The target is a GGDEF domain-containing protein from Alteromonas, possibly a single domain of it.

Target sequence: MKKALKSDSTSCVALLDVDNFKKINDRYGHLVGDEVLTTLTRTIQKRIRKSDKLCRYGGEEFLIYFSDTDQQSAKRILDELNASLPRRKLWSGTDQKFSVSFSSGLLDVNGETNLDTIIKACDDLLYKAKREGRARVAAFSF

Starting nanobody, numbered sequentially rather than by an antibody scheme: QVQLVESGGGLVQAGGSLRLSCAASGSISKFTIMGWYRQAPGKQRELVAAIFRGGLTKYADSVKGRFTLSRDNAKNTVYLQMNSLKPEDTAVYYCNVFSSRDYWGQGTQVTVSS

Modelled complex:
């Protein structure tokens, strides 16, 4: 990822966080939480290209590098991913159906090579997405 | 609720400098993306510069290299250093805190004479 950040100006980074993940774990247990994370991982990997990078950044956070992808296209991909996640699914070992979504902070990375700086900025945008209602992308643009 | 207090505007000759300040206070001070917009007479308000909590800055092409945005997170204050000012920079400059509410300041006039 650091090497890719020094390349052409058309790349984006997104930080994703599973909405209400603590509530899912508290209500249904960590095994269900793990199934949710696995489902999200697989869904993302199916949608992104081989040149893109996916990394699990924390317990329920994912980091995506979109190579040669403008911010509007990356936002569309993230919105499509959210729409493709299971709705009202009966997860393994549960007695209730529930839906899963994520919130995202999305930033074009033109000219910036410091990954920590990029992630901190994406975190600011992710926080905005959560404050605005979750299940959405907050992006920075002029 | 967030309050924004802008200062530092004024009249300056082309080629000169001004430093704008925006102090934010209230309940959302720990996490906001802060920035400056400007609005010239008869034009739409445009984003000039933004700074993230971690220090990442973004600038409009028209001001890149001339304007420098910095922040003091302890004081919840951002500073816009405007150098090599041009008559085209004449506008009311508005501070903004990027949050779920998009809080704005009252604006400060910057006038650059030729």
């Amino acid at each position: 990822m650091k090497k890719a950040l020094k390349s052409d100006s058309t790349s984006c980074v997104a930080l994703l966080d599973v909405d209400n993940f603590k509530k899912i774990n508290d209500r249904y247990g960590h095994l269900v939480g793990d199934e949710v994370l696995t489902t999200l991982t697989r869904t993302i990997q199916k949608r992104i290209r081989k040149s893109d990078k996916l990394c699990r950044y924390g317990g329920e956070e994912f980091l995506i590098y979109f190579s040669d992808t403008d911010q509007q296209s990356a936002k569309r991909i993230l919105d499509e991913l959210n729409a493709s996640l299971p709705r009202r699914k009966l997860w393994s070992g549960t007695d209730q159906k529930f839906s899963v979504s994520f919130s995202s902070g999305l930033l074009d990375v033109n000219g910036e090579t410091n990954l920590d700086t990029i992630i901190k900025a994406c975190d600011d945008l992710l926080y905005k997405a959560k404050r605005e209602g979750r299940a959405r992308v907050a992006a920075f643009s002029f | 609720q967030v309050q924004l207090v802008e200062s530092g505007g004024g009249l300056v000759q082309a080629g000169g400098s001004l430093r704008l300040s925006c102090a934010a206070s209230g309940s959302i001070s720990k996490f906001t993306i802060m920035g400056w917009y400007r609005q010239a007479p008869g034009k739409q308000r445009e984003l000039v510069a933004a700074i993230f909590r971690g220090g990442l800055t973004k600038y409009a092409d028209s001001v890149k290299g001339r304007f420098t945005l910095s922040r003091d997170n302890a004081k919840n204050t951002v500073y816009l250093q405007m150098n090599s000012l041009k008559p085209e920079d004449t506008a009311v400059y508005y501070c903004n805190v990027f949050s779920s509410r998009d809080y704005w300041g009252q604006g400060t006039q910057v006038t650059v004479s030729s």

Every structure and outcome here is a computed prediction, with no measured affinity behind it.

## Variant 1: Thr32Ile

The binder's Thr32, in CDR1, has no steady contact with the target. What effect does Thr32Ile have on how well the binder recognises it?

Result: Predicted recognition suffers, and the starting design remains the current lead.

Ile32 rests against the target's Asp124, but the binder's Arg53 stops packing there. A larger, greasy side chain may be a poor neighbour for this acidic residue.

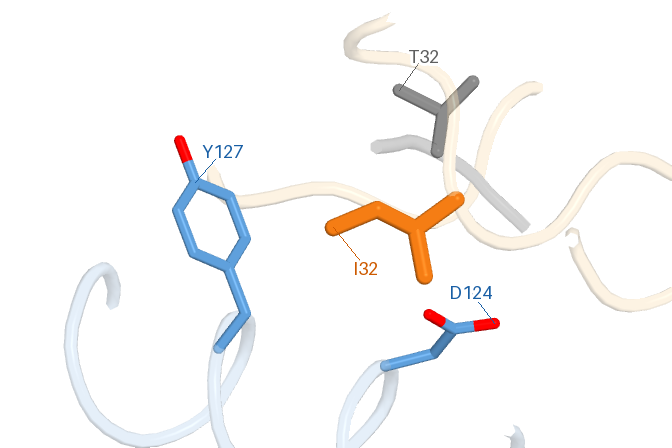
Thr32Ile near the target's Asp124 and Tyr127, with the old side chain gray, the new one orange and target residues blue. The close-ups each come from a single predicted structure, whose polar contacts are dashed; the text counts only contacts that most of the models share.

## Variant 2: Lys58Arg

In CDR2, Lys58 forms a salt bridge with the target's Asp108, hydrogen-bonds to its backbone and lies against Phe140 and Phe142. How would binding shift with Lys58Arg?

Result: It is predicted to strengthen, and this variant becomes the current lead.

Arg58 keeps both links to Asp108, adds a hydrogen bond to the target's Val109 backbone, and packs against Leu107, Asn110 and Phe142. The binder's Ile33 also reaches the target's Phe140. Arginine's broad, flat tip probably helps by engaging more backbone while preserving the positive charge.

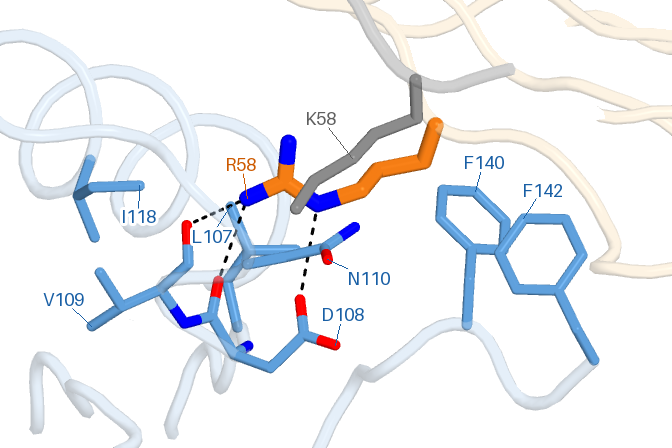
Lys58Arg among target residues including Leu107, Asp108, Val109, Asn110 and Phe142.

## Variant 3: Ile33Asn

Ile33, in CDR1, sits against the target's Asp124, Leu125 and Phe140. Which direction does binding move with Ile33Asn?

Result: Sharply downward in the prediction, so the current lead stays.

Asn33 touches only Asp124, and the binder's Thr32, Phe52 and Arg53 each lose a contact with that residue. A polar amide probably cannot stand in for isoleucine against the hydrophobic Leu125 and Phe140, and the surrounding loops seem to loosen as a consequence.

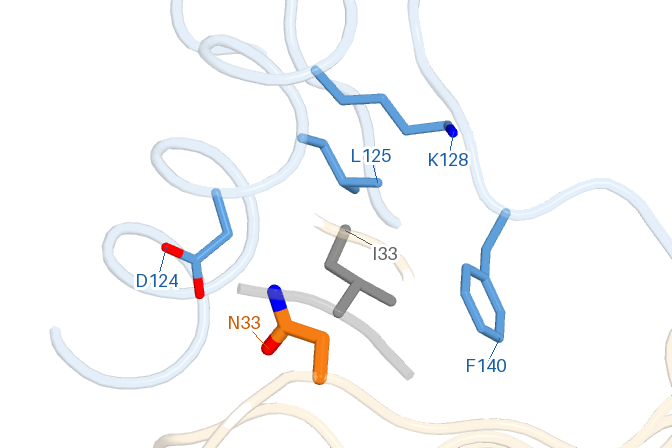
Ile33Asn beside the target's Asp124, Leu125, Lys128 and Phe140.

## Variant 4: Ser100Asp

Ser100, in CDR3, leans on the target's Arg131. What is the consequence of Ser100Asp for target engagement?

Result: Stronger engagement is predicted, making this the current lead.

Asp100 links to Arg131 through a backbone hydrogen bond. Elsewhere, the binder's Thr32 meets the target's Tyr127, and the binder's Asp102 pairs with the target's Lys128 while coming close to the like-charged Glu132. A negative charge plausibly suits the neighbourhood of Arg131, although Asp100 itself forms no salt bridge.

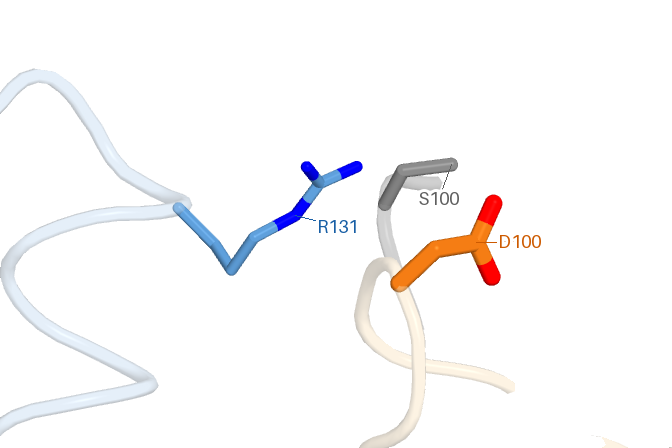
Ser100Asp near the target's Arg131, with the old binder laid onto the new pose.

## Variant 5: Arg53Ser + Ser99Ala

Arg53, in CDR2, forms salt bridges with the target's Asp123 and Asp124, and also meets Asp124 through packing and a backbone hydrogen bond. Ser99, in CDR3, only grazes the target's Tyr127. Does Arg53Ser + Ser99Ala improve complementarity at the interface?

Result: Yes, predicted binding improves, and the pair is carried into the current lead.

Ser53 gives up the salt bridges but keeps the backbone hydrogen bond and adds another hydrogen bond to Asp124. Ala99 remains marginal. A short hydroxyl may fit Asp124 more neatly than a long, flexible arginine, but neither replacement can be credited alone.

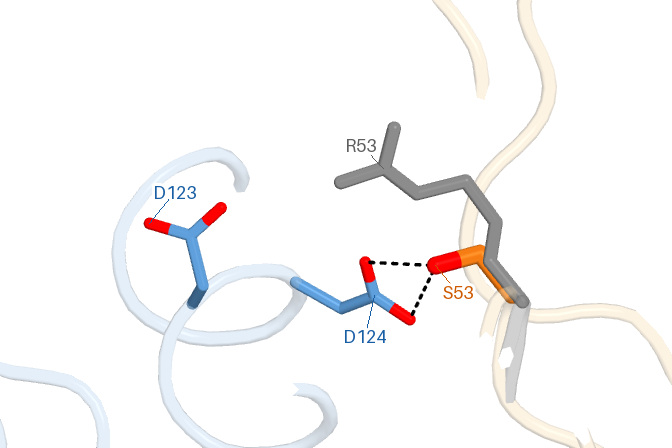
Arg53Ser beside the target's Asp123 and Asp124.

## Variant 6: Phe52Tyr + Tyr59Val

In CDR2, Phe52 nestles against the target's Ala121, Asp124, Leu125 and Phe140, while Tyr59 just brushes Phe142. How does Phe52Tyr + Tyr59Val affect recognition?

Result: Predicted recognition looks essentially the same, and the current lead is kept.

Tyr52 retains the old contacts and extends to the target's Leu107, while Val59 stays at the fringe. The target's Phe140 gains the binder's Ile33 as a partner and loses Arg58. Keeping an aromatic ring at position 52 probably preserves most of the fit.

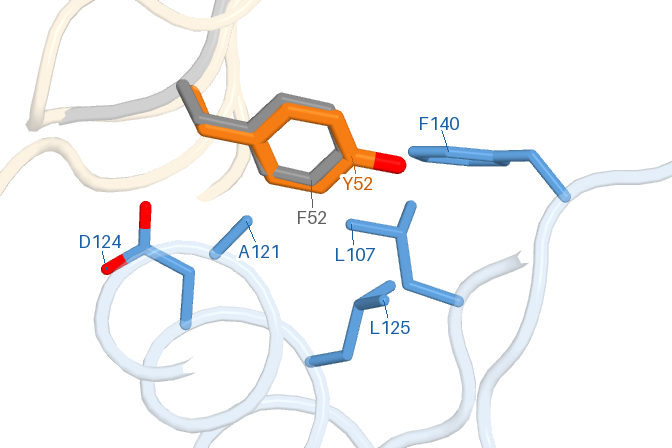
Phe52Tyr with the target's Leu107, Ala121, Asp124, Leu125 and Phe140.

## Variant 7: Asp102Glu

Asp102, in CDR3, makes a salt bridge with the target's Lys128 and lies near its Glu132. How would binding shift if the binder took on Asp102Glu?

Result: It is not expected to shift, so Asp102 stays.

The longer Glu102 holds no steady target contact. Losing the attraction to Lys128 may be offset by escaping repulsion from Glu132, or both may simply matter little.

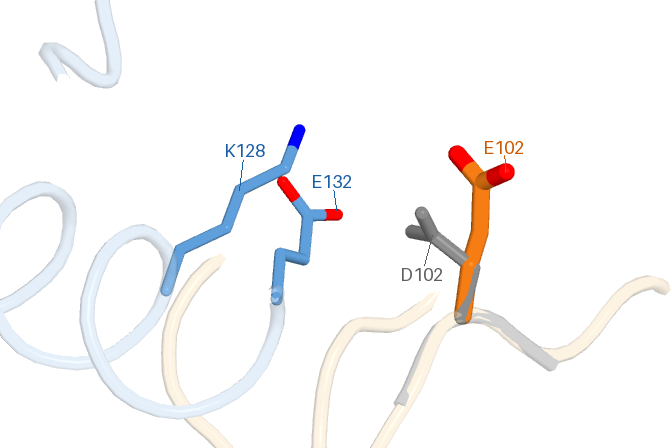
Asp102Glu near the target's Lys128 and Glu132.

## Variant 8: Tyr59His

The binder's Tyr59 makes only glancing contact with the target's Phe142. Which way does binding move with Tyr59His?

Result: Nowhere; the prediction stays about flat, and the current lead stands.

His59 is just as peripheral. With so little target surface involved, a smaller, more polar ring probably has little to gain or lose.

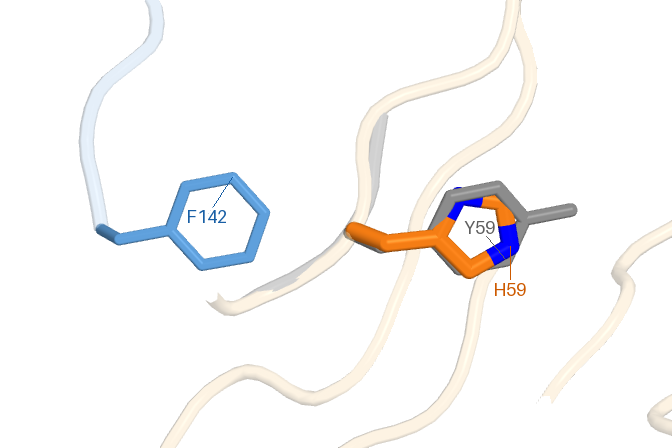
Tyr59His near the target's Phe142.

## Variant 9: Ser53Thr

Ser53 holds the target's Asp124 through hydrogen bonds, including one involving backbone. What follows for target engagement from Ser53Thr?

Result: Essentially no change is predicted, and Ser53 is retained.

Thr53 makes the same hydrogen bonds. This suggests that the shared hydroxyl does the work and that there is room for an extra methyl group.

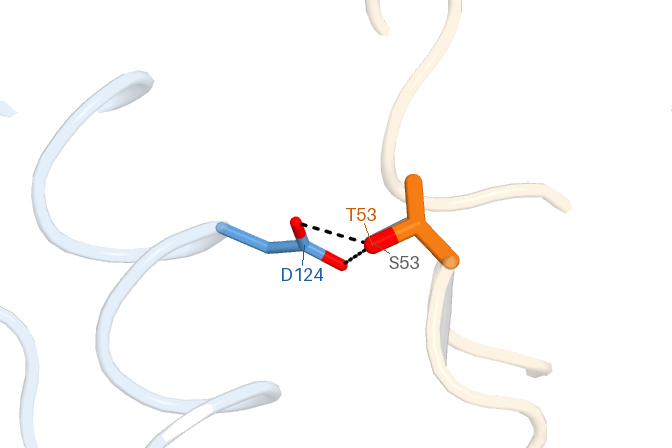
Ser53Thr beside the target's Asp124.

## Variant 10: Tyr59Asp

The current lead still has Tyr59 skimming the target's Phe142. Does Tyr59Asp improve complementarity?

Result: No, modelled binding is about unchanged, and the replacement is not kept.

Asp59 also scarcely reaches Phe142. Since valine, histidine and now a charged residue are all tolerated, this side chain appears to lie outside the working interface.

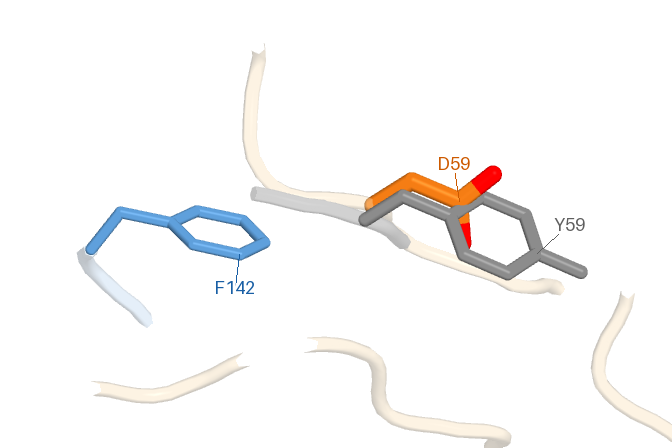
Tyr59Asp near the target's Phe142.

## Variant 11: Met34Thr

Met34, in CDR1, makes no lasting contact with the target. What does Met34Thr do to recognition?

Result: It looks much the same in the prediction, leaving the current lead in place.

Thr34 makes no steady contact either. The salt bridge from the binder's Asp102 to the target's Lys128 disappears, another sign that this pairing may be dispensable.

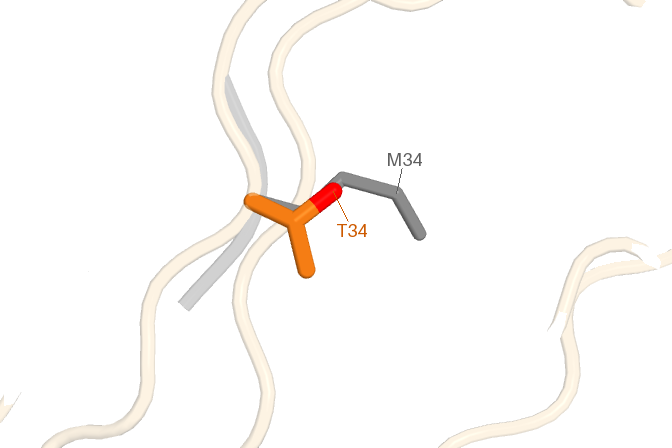
Met34Thr, with no target residue close enough to be drawn.

## Variant 12: Leu56Lys

Leu56, in CDR2, rests on Thr117 in a target helix. How would binding shift with Leu56Lys?

Result: It is predicted to weaken, so Leu56 stays.

Lys56 forms a salt bridge with the target's Glu112 and packs against Thr117 and Ile118, and the binder's Phe52 reaches the target's Leu107. However, the binder's Arg58 loses its hydrogen bond to the target's Val109 backbone. That loss, perhaps with the cost of placing a charge against Ile118, may outweigh the added contacts.

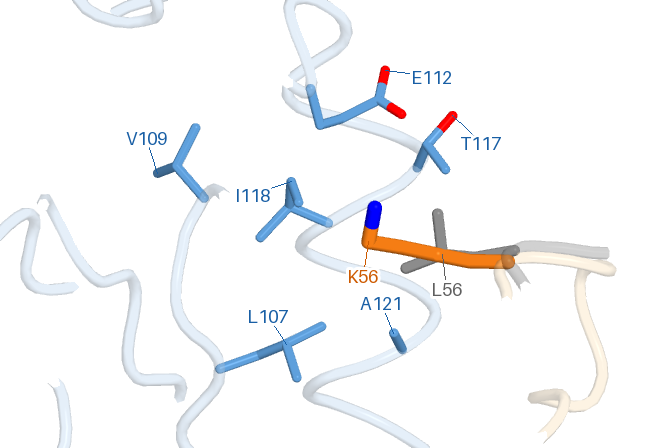
Leu56Lys among target residues including Val109, Glu112, Thr117 and Ile118.

## Variant 13: Phe98Tyr

Phe98, in CDR3, lies along the target's Tyr127, Lys128, Arg131 and Glu132. In which direction does Phe98Tyr move binding?

Result: Predicted binding stays roughly level, and the current lead is unchanged.

Tyr98 keeps all of these contacts except Glu132. The ring probably supplies the useful packing, with no evident benefit from the hydroxyl.

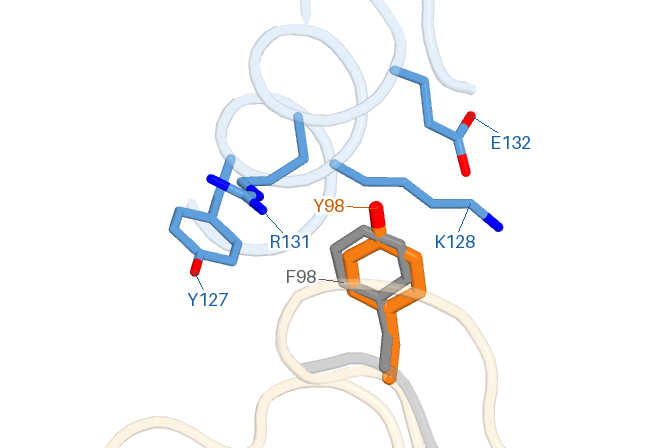
Phe98Tyr against the target's Tyr127, Lys128, Arg131 and Glu132.

## Variant 14: Phe98Ile + Asp100Trp

Phe98 covers the target's helical surface from Tyr127 to Glu132, and Asp100 has its backbone hydrogen bond with Arg131. What is the consequence of Phe98Ile + Asp100Trp for engagement?

Result: Weaker engagement is expected, and neither replacement is carried forward.

Ile98 only skims the target's Lys128 and Phe140. Trp100 packs against Arg131 without the hydrogen bond, and the binder's Asp102 moves away from Lys128 and Glu132. Losing the ring at 98, the acid at 100, or both could be responsible.

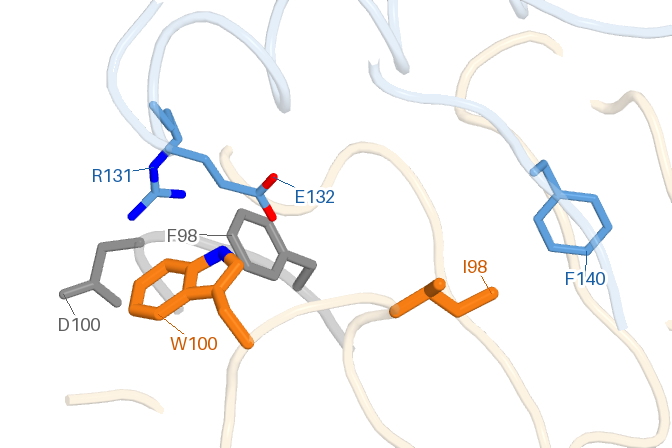
Phe98Ile + Asp100Trp near the target's Arg131, Glu132 and Phe140, with the old binder laid onto the new pose.

## Variant 15: Phe52Met

Phe52 fills the space by the target's Ala121, Asp124, Leu125 and Phe140. Does Phe52Met improve complementarity?

Result: No, computed binding is about the same, so Phe52 stays.

Met52 reaches the same residues. The binder's Ile33 picks up the target's Phe140, while Thr32 lets go of Tyr127. Hydrophobic bulk seems to matter more here than an aromatic ring.

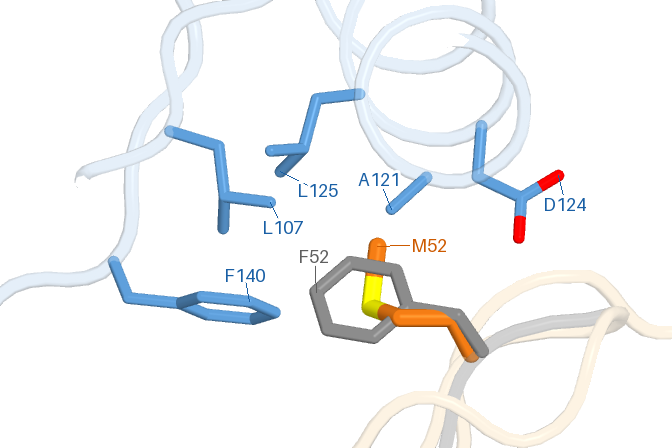
Phe52Met with the target's Leu107, Ala121, Asp124, Leu125 and Phe140.

## What this target wants

The best design is variant 5, which carries Arg53Ser + Lys58Arg + Ser99Ala + Ser100Asp. It is predicted to bind far better than the start, with a confidently modelled interface.

Final sequence: QVQLVESGGGLVQAGGSLRLSCAASGSISKFTIMGWYRQAPGKQRELVAAIFSGGLTRYADSVKGRFTLSRDNAKNTVYLQMNSLKPEDTAVYYCNVFADRDYWGQGTQVTVSS

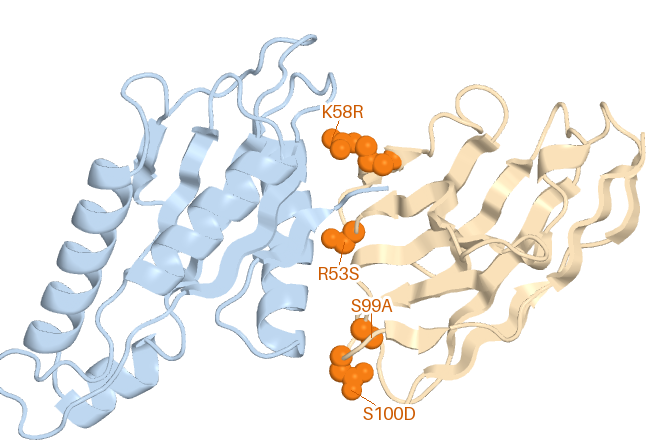
The final complex, with the target pale blue, the binder pale orange and side chains that differ from the start as orange spheres.

The predictions favor hydrophobic cover for the target's Leu125, Phe140 and Phe142. In the binder, this means isoleucine at 33 and a bulky residue such as phenylalanine or methionine at 52, alongside framework residues Leu47, Ala50 and Ala60, which were not varied.

Around that patch, they favor arginine at binder position 58 for the target's Asp108 and neighbouring backbone, and aspartate at 100 near Arg131. Serine or threonine at 53 suits the target's Asp124, though this was tested only alongside Ala99. Phenylalanine or tyrosine at 98 suits the helix around Lys128. Binder positions 34, 59 and 102 tolerate the replacements tried.

Above all, the predictions argue against a polar residue like asparagine at binder position 33. They also disfavor isoleucine at 32, lysine at 56, and isoleucine at 98 combined with tryptophan at 100. A new salt bridge is not enough by itself to improve predicted binding, so check what it displaces.